# Reshaping a minibinder against prophage protein gp16

The surface that the binder covered on Mu-like prophage protein gp16, from Hyphomicrobiales, was built mainly from two helical stretches, with hydrophobic side chains bordered by lysines and arginines.

Target: MTRAAIAKIHVARKQLALSEENYRAILVRITGQDTSSGLNDRQVDDVLAEFRRLGWRPKKAFKPSDKPFVRLIYALWREAAKVGAMSSSSKPALRAFVERQTRRGGERGIDDPEFLRATDAYRVSEALKAMIKRAEDRARKFEERTDV

Starting binder: SDLEFQMLELDALAQFFEEGLEEEPPDLEALGQIISDIRSKVAELFPQLVSDVDSIKSVFNKGVPGNREKLLEMIYILMDKVDDLEEEVEASQ

The 93-residue binder laid helix 1 across target P68, F69 and L72, a loop against target R117 and T119, and helix 2 over target Y122. Its helix 4 reached other parts of the target, including the N-terminal region.

Every structure and binding verdict here came from computation, with no experiment behind it. Each variant was compared with the baseline, the best design up to that point, and mutations always refer to the binder.

## F16->M

My guess from the modelling was that F16->M greatly strengthened binding. The helix 1 phenylalanine had touched target F69, L72, A121 and Y122, and methionine kept all but L72. A slimmer, flexible chain probably fitted more comfortably between the target's aromatic rings. This became the baseline.

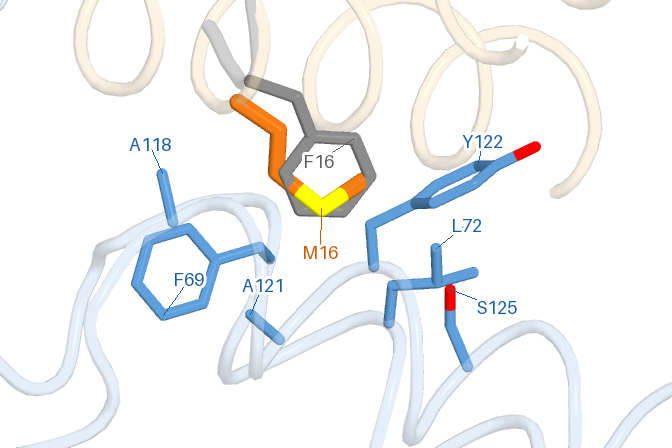
F16->M near target F69, L72 and Y122, with the old side chain gray, the new one orange and target residues blue. Throughout, dashed lines are the polar contacts of just the one model drawn; the text goes by what most predictions agree on, which may be fewer bonds.

## A12->P + E19->L + Y76->F

Applied to the baseline, A12->P + E19->L + Y76->F was predicted to disfavor binding heavily. Binder L19 settled against target F69 and A118, but F76 lost tyrosine's contact with target K8, and the pose shifted, pulling binder L8 off target P68 and R71. Proline kept alanine's neighbors but, lacking a backbone NH, may have distorted helix 1.

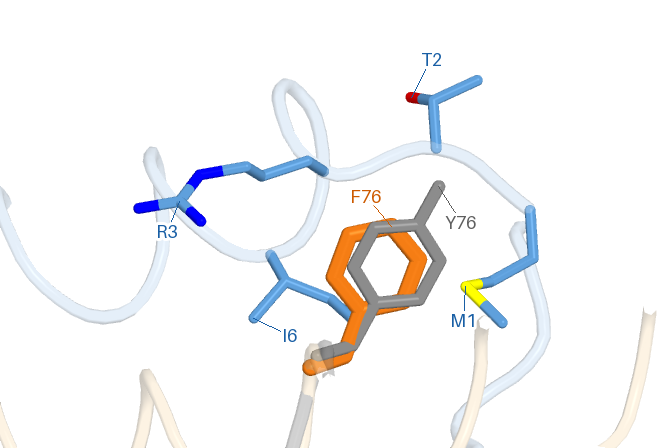
Y76->F near target M1, R3 and I6, with the old binder laid onto the new pose.

## L13->V + M16->F + E69->A

With L13->V + M16->F + E69->A, the binder was expected to bind far less strongly, and no reliable pose emerged. The variant restored the less favored phenylalanine, shortened a leucine resting on target Y122, and trimmed a helix 4 glutamate that had hydrogen-bonded to the target's N-terminal backbone.

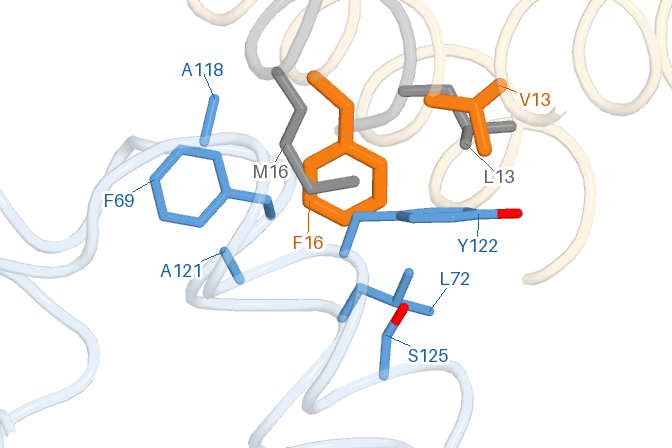
M16->F and L13->V near target F69, L72 and Y122.

## E69->V + K70->L + D84->Q

My computed guess was that E69->V + K70->L + D84->Q weakened binding sharply. None of the new helix 4 residues held a steady contact. Binder E69's hydrogen bonds to target M1 and A4 disappeared, as did D84's salt bridge to target K14, but no single loss could be blamed.

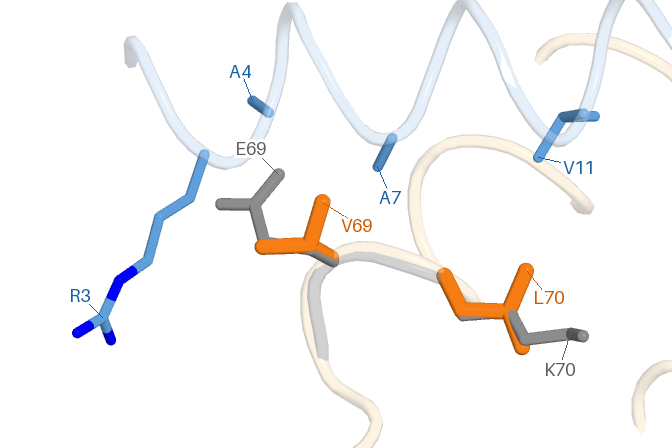
E69->V and K70->L near target R3, A4 and A7, with the old binder laid onto the new pose.

## A30->F + I34->K + Y76->E

On the baseline, A30->F + I34->K + Y76->E strongly disfavored predicted binding. In helix 2, F30 reached beyond target T119 to A118 and Y122, and K34 stayed on Y122, while helix 4 lost target K8. The pose moved, breaking binder E23's hydrogen bonds to the target backbone. The larger ring perhaps wedged the loop away.

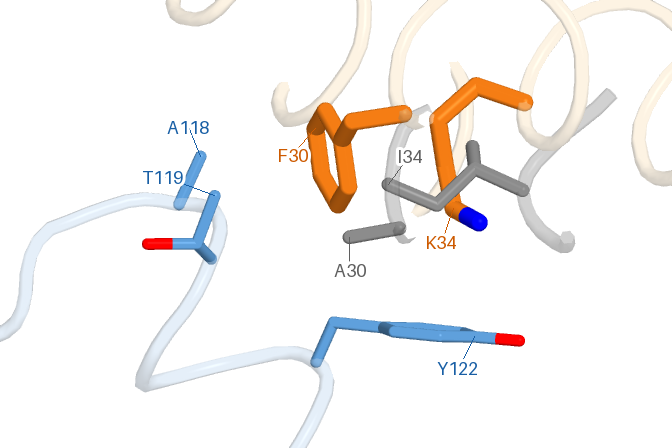
A30->F and I34->K beside target A118, T119 and Y122.

## E19->R + E22->M + E23->L

Edited by E19->R + E22->M + E23->L, the binder was expected to hold far more weakly. Its loop residue E23 had hydrogen-bonded to the backbone of target A118 and T119, which leucine's side chain cannot do. Binder R19 brought positive charge near target K67, and position 22 remained out of contact.

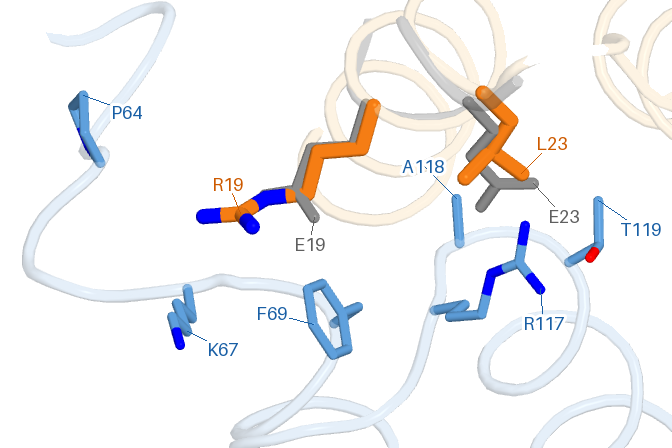
E23->L and E19->R near target K67, R117 and T119, with the old binder laid onto the new pose.

## Q15->S + E19->R + L72->I + D84->A

My guess, on the prediction, was that Q15->S + E19->R + L72->I + D84->A weakened binding. Serine, presumably too short, lost glutamine's hydrogen bond to the target F69 backbone, and arginine again approached target K67. The helix 4 mutations gave up target A4 and K14.

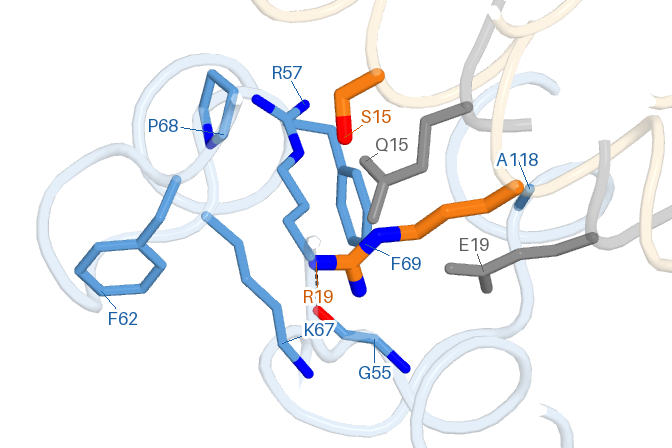
E19->R and Q15->S near target K67, P68 and F69.

## M16->I + E22->I + E23->G

Introduced into the baseline, M16->I + E22->I + E23->G was computed to be highly unfavorable, leaving no trustworthy pose. Glycine removed the loop's hydrogen-bonding side chain, while isoleucine put a branch where methionine had fitted between target F69 and Y122. Either could have contributed.

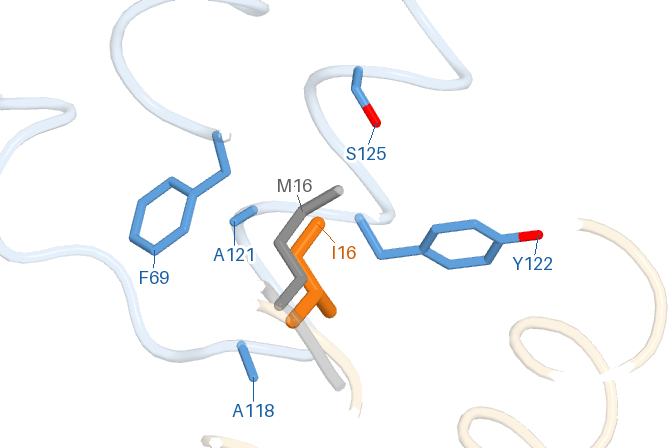
M16->I near target F69, A121 and Y122.

## E69->S

With E69->S, the binder was expected to bind about as strongly. Serine lost the hydrogen bonds to target M1 and A4 but touched target R3 and hydrogen-bonded to it through its own backbone. Glutamate thus seemed dispensable here, though the baseline was retained.

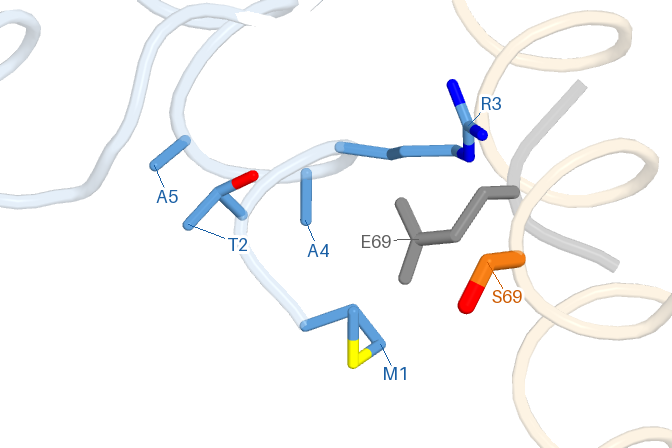
E69->S near target M1, R3 and A4.

## Q33->M + E73->S + Y76->D + D84->S

My guess from the modelling was that Q33->M + E73->S + Y76->D + D84->S strengthened binding. Methionine replaced glutamine against target Y122, plausibly a better nonpolar partner for the ring. Helix 4 let go of target A7, K8 and K14, suggesting that those contacts were optional. All four mutations entered the baseline, with the credit unresolved.

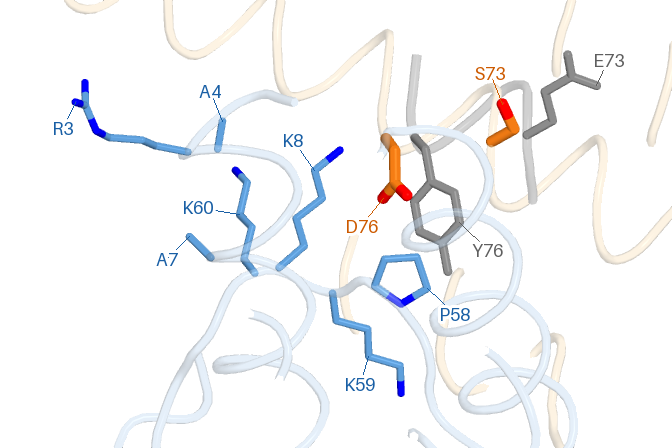
Y76->D and E73->S near target A7, K8 and P58.

## E9->I + E22->S + E23->R + P25->V

Applied to this baseline, E9->I + E22->S + E23->R + P25->V was predicted to disfavor binding severely, and the pose became uncertain. Isoleucine could not keep binder E9's salt bridge to target K129, and R23 reversed the charge beside target R117. Binder positions 22 and 25 had made no lasting contact.

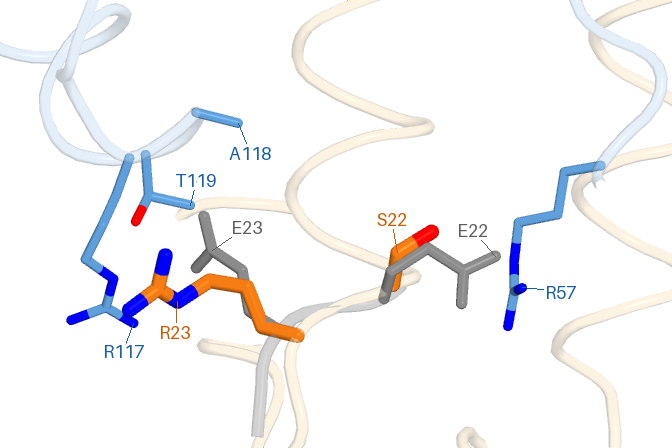
E23->R and E22->S near target R117, A118 and T119, with the variant laid onto the earlier pose.

## F5->V + L8->V + Q15->R + E69->D

Given F5->V + L8->V + Q15->R + E69->D, the binder was expected to bind much less strongly. Its F5 and L8 had covered target P68, R71, L72, A75 and L76, and both valines lost contact, probably for lack of reach. The pose shifted, binder R15 lacked the hydrogen bond to target F69, and position 69 stayed unengaged.

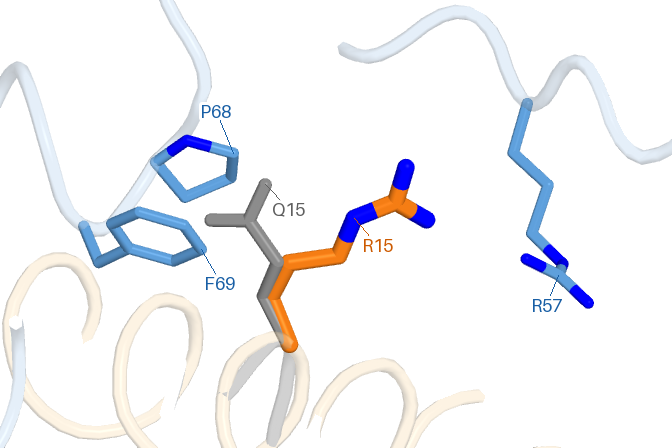
Q15->R near target R57, P68 and F69, with the old binder laid onto the new pose.

## A12->Q + E22->Q + I34->S + E69->D

My computed guess was that A12->Q + E22->Q + I34->S + E69->D greatly weakened binding, with no dependable pose. Binder A12 had nestled against target P68, F69 and L72, likely leaving little room for glutamine. Serine also removed hydrophobic bulk from target Y122. The other two positions had been out of contact.

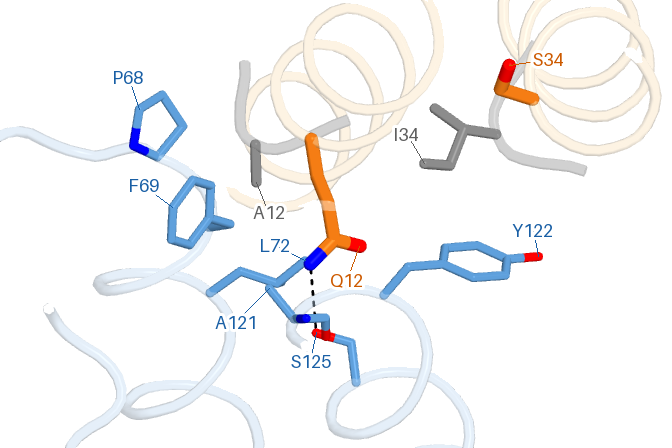
A12->Q and I34->S near target F69, L72 and Y122.

## E9->N + A12->V + Q15->Y + M16->W

On the baseline, E9->N + A12->V + Q15->Y + M16->W heavily disfavored modelled binding. Asparagine lost the salt bridge to target K129, valine touched only target F69, and tyrosine lost the hydrogen bond to that residue. Tryptophan kept methionine's neighbors, but the pose shifted and binder F5 left target A75 and L76, suggesting crowding along helix 1.

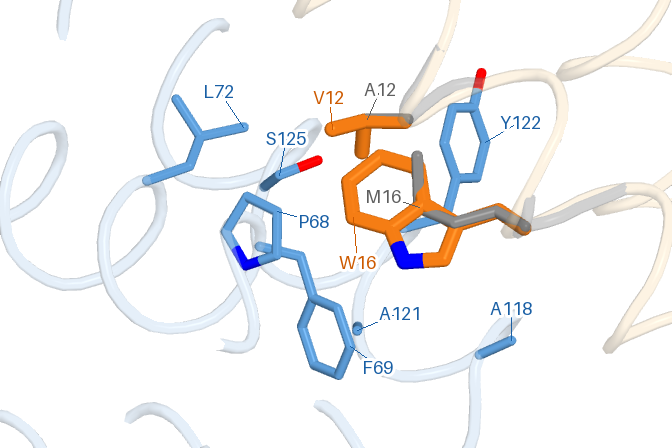
M16->W and A12->V near target F69, L72 and Y122, with the old binder laid onto the new pose.

## M16->W

With M16->W alone, the binder was expected to bind far less strongly. Tryptophan added contacts with target L72 and S125 and a hydrogen bond to the target A118 backbone, yet binder Q15 lost its bond to target F69. As with phenylalanine, I inferred that a rigid ring fitted poorly despite touching more.

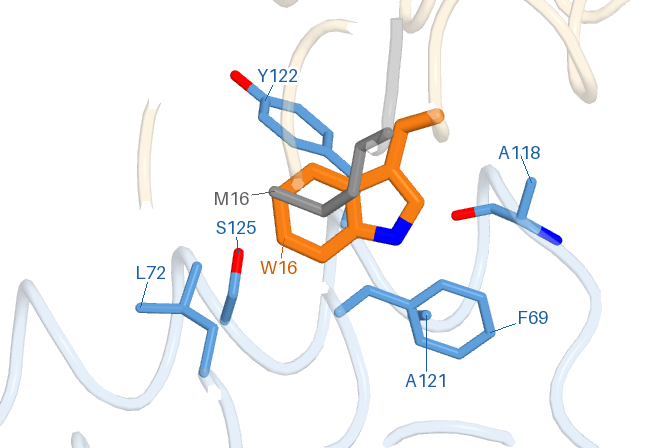
M16->W near target F69, A118, Y122 and S125.

## S36->N

My guess from the prediction was that S36->N left binding essentially unchanged. Neither side chain at this helix 2 position made steady contact with the target, and the baseline stood.

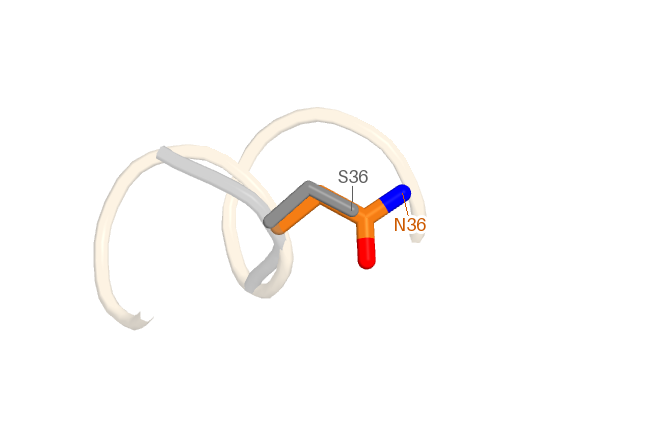
S36->N, with no target residue close enough to draw.

## D11->E + A14->I + D80->T

Applied to the baseline, D11->E + A14->I + D80->T was predicted to favor binding. The longer acid in helix 1 stayed on target P68 and gained a salt bridge to target R71. That was the likeliest cause, though unproven, since binder positions 14 and 80 had no steady contacts before or after. All three were carried forward.

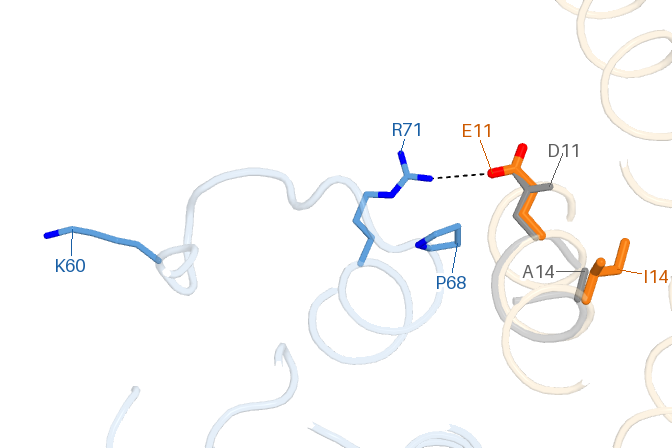
D11->E and A14->I near target K60, P68 and R71.

## L8->R + Q15->R + E23->N + D27->N

Edited by L8->R + Q15->R + E23->N + D27->N, the binder was expected to bind far more weakly, and no credible pose was found. The asparagines neutralized the loop's partners for target R117 and R123. The arginines replaced a hydrophobic contact near target R71 and the hydrogen bond to target F69, probably adding repulsion on this basic surface.

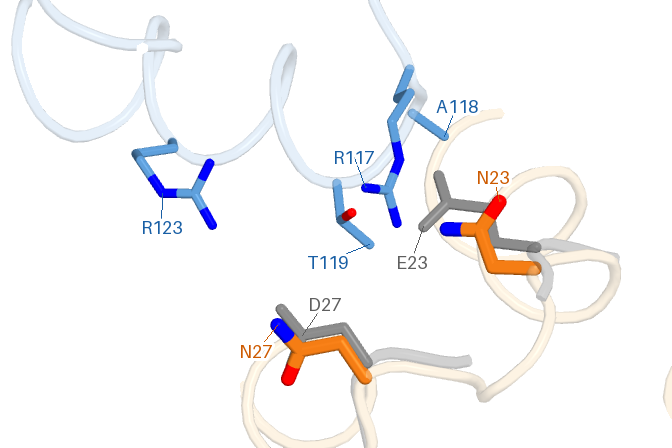
E23->N and D27->N near target R117, T119 and R123, with the variant laid onto the earlier pose.

## The resulting design and the target's preferences

The best design carried D11->E + A14->I + F16->M + Q33->M + E73->S + Y76->D + D80->T + D84->S. It had a confidently modelled interface and was predicted to bind far better than the start.

Final binder: SDLEFQMLELEALIQMFEEGLEEEPPDLEALGMIISDIRSKVAELFPQLVSDVDSIKSVFNKGVPGNREKLLSMIDILMTKVDSLEEEVEASQ

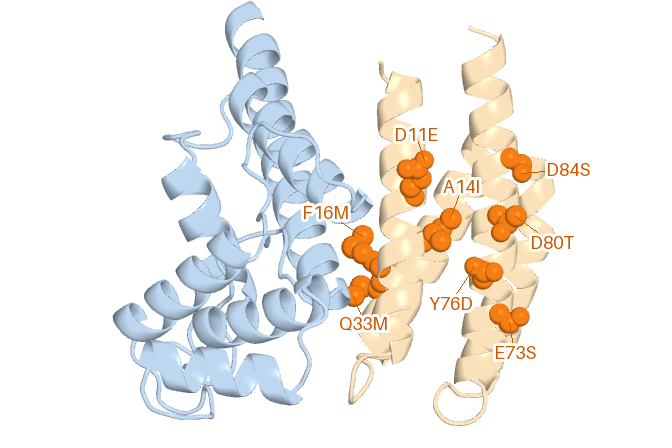
The whole final complex, with the target pale blue, the binder pale orange and side chains that differ from the start as orange spheres.

The clearest preference was at binder position 16, where the predictions favored flexible methionine over aromatic rings between target F69 and Y122. The other preferences rested mostly on combined mutations and were less certain. They favored large hydrophobes at binder 5 and 8 around target L72, a small alanine at 12, and glutamine at 15 to reach the target F69 backbone. Binder L13, M33 and I34 supplied nonpolar cover for target Y122, with a small A30 nearby.

Around that core, the predictions favored binder acids at 9, 11, 23 and 27, facing target K129, R71, R117 and R123 respectively, with E23 also hydrogen-bonding to the target backbone. Helix 4 held no steady contact in the final model. The changes to avoid were bulk at binder 12 and 16, shortening the hydrophobic anchors, removing E23, and bringing positive charge to this already basic surface.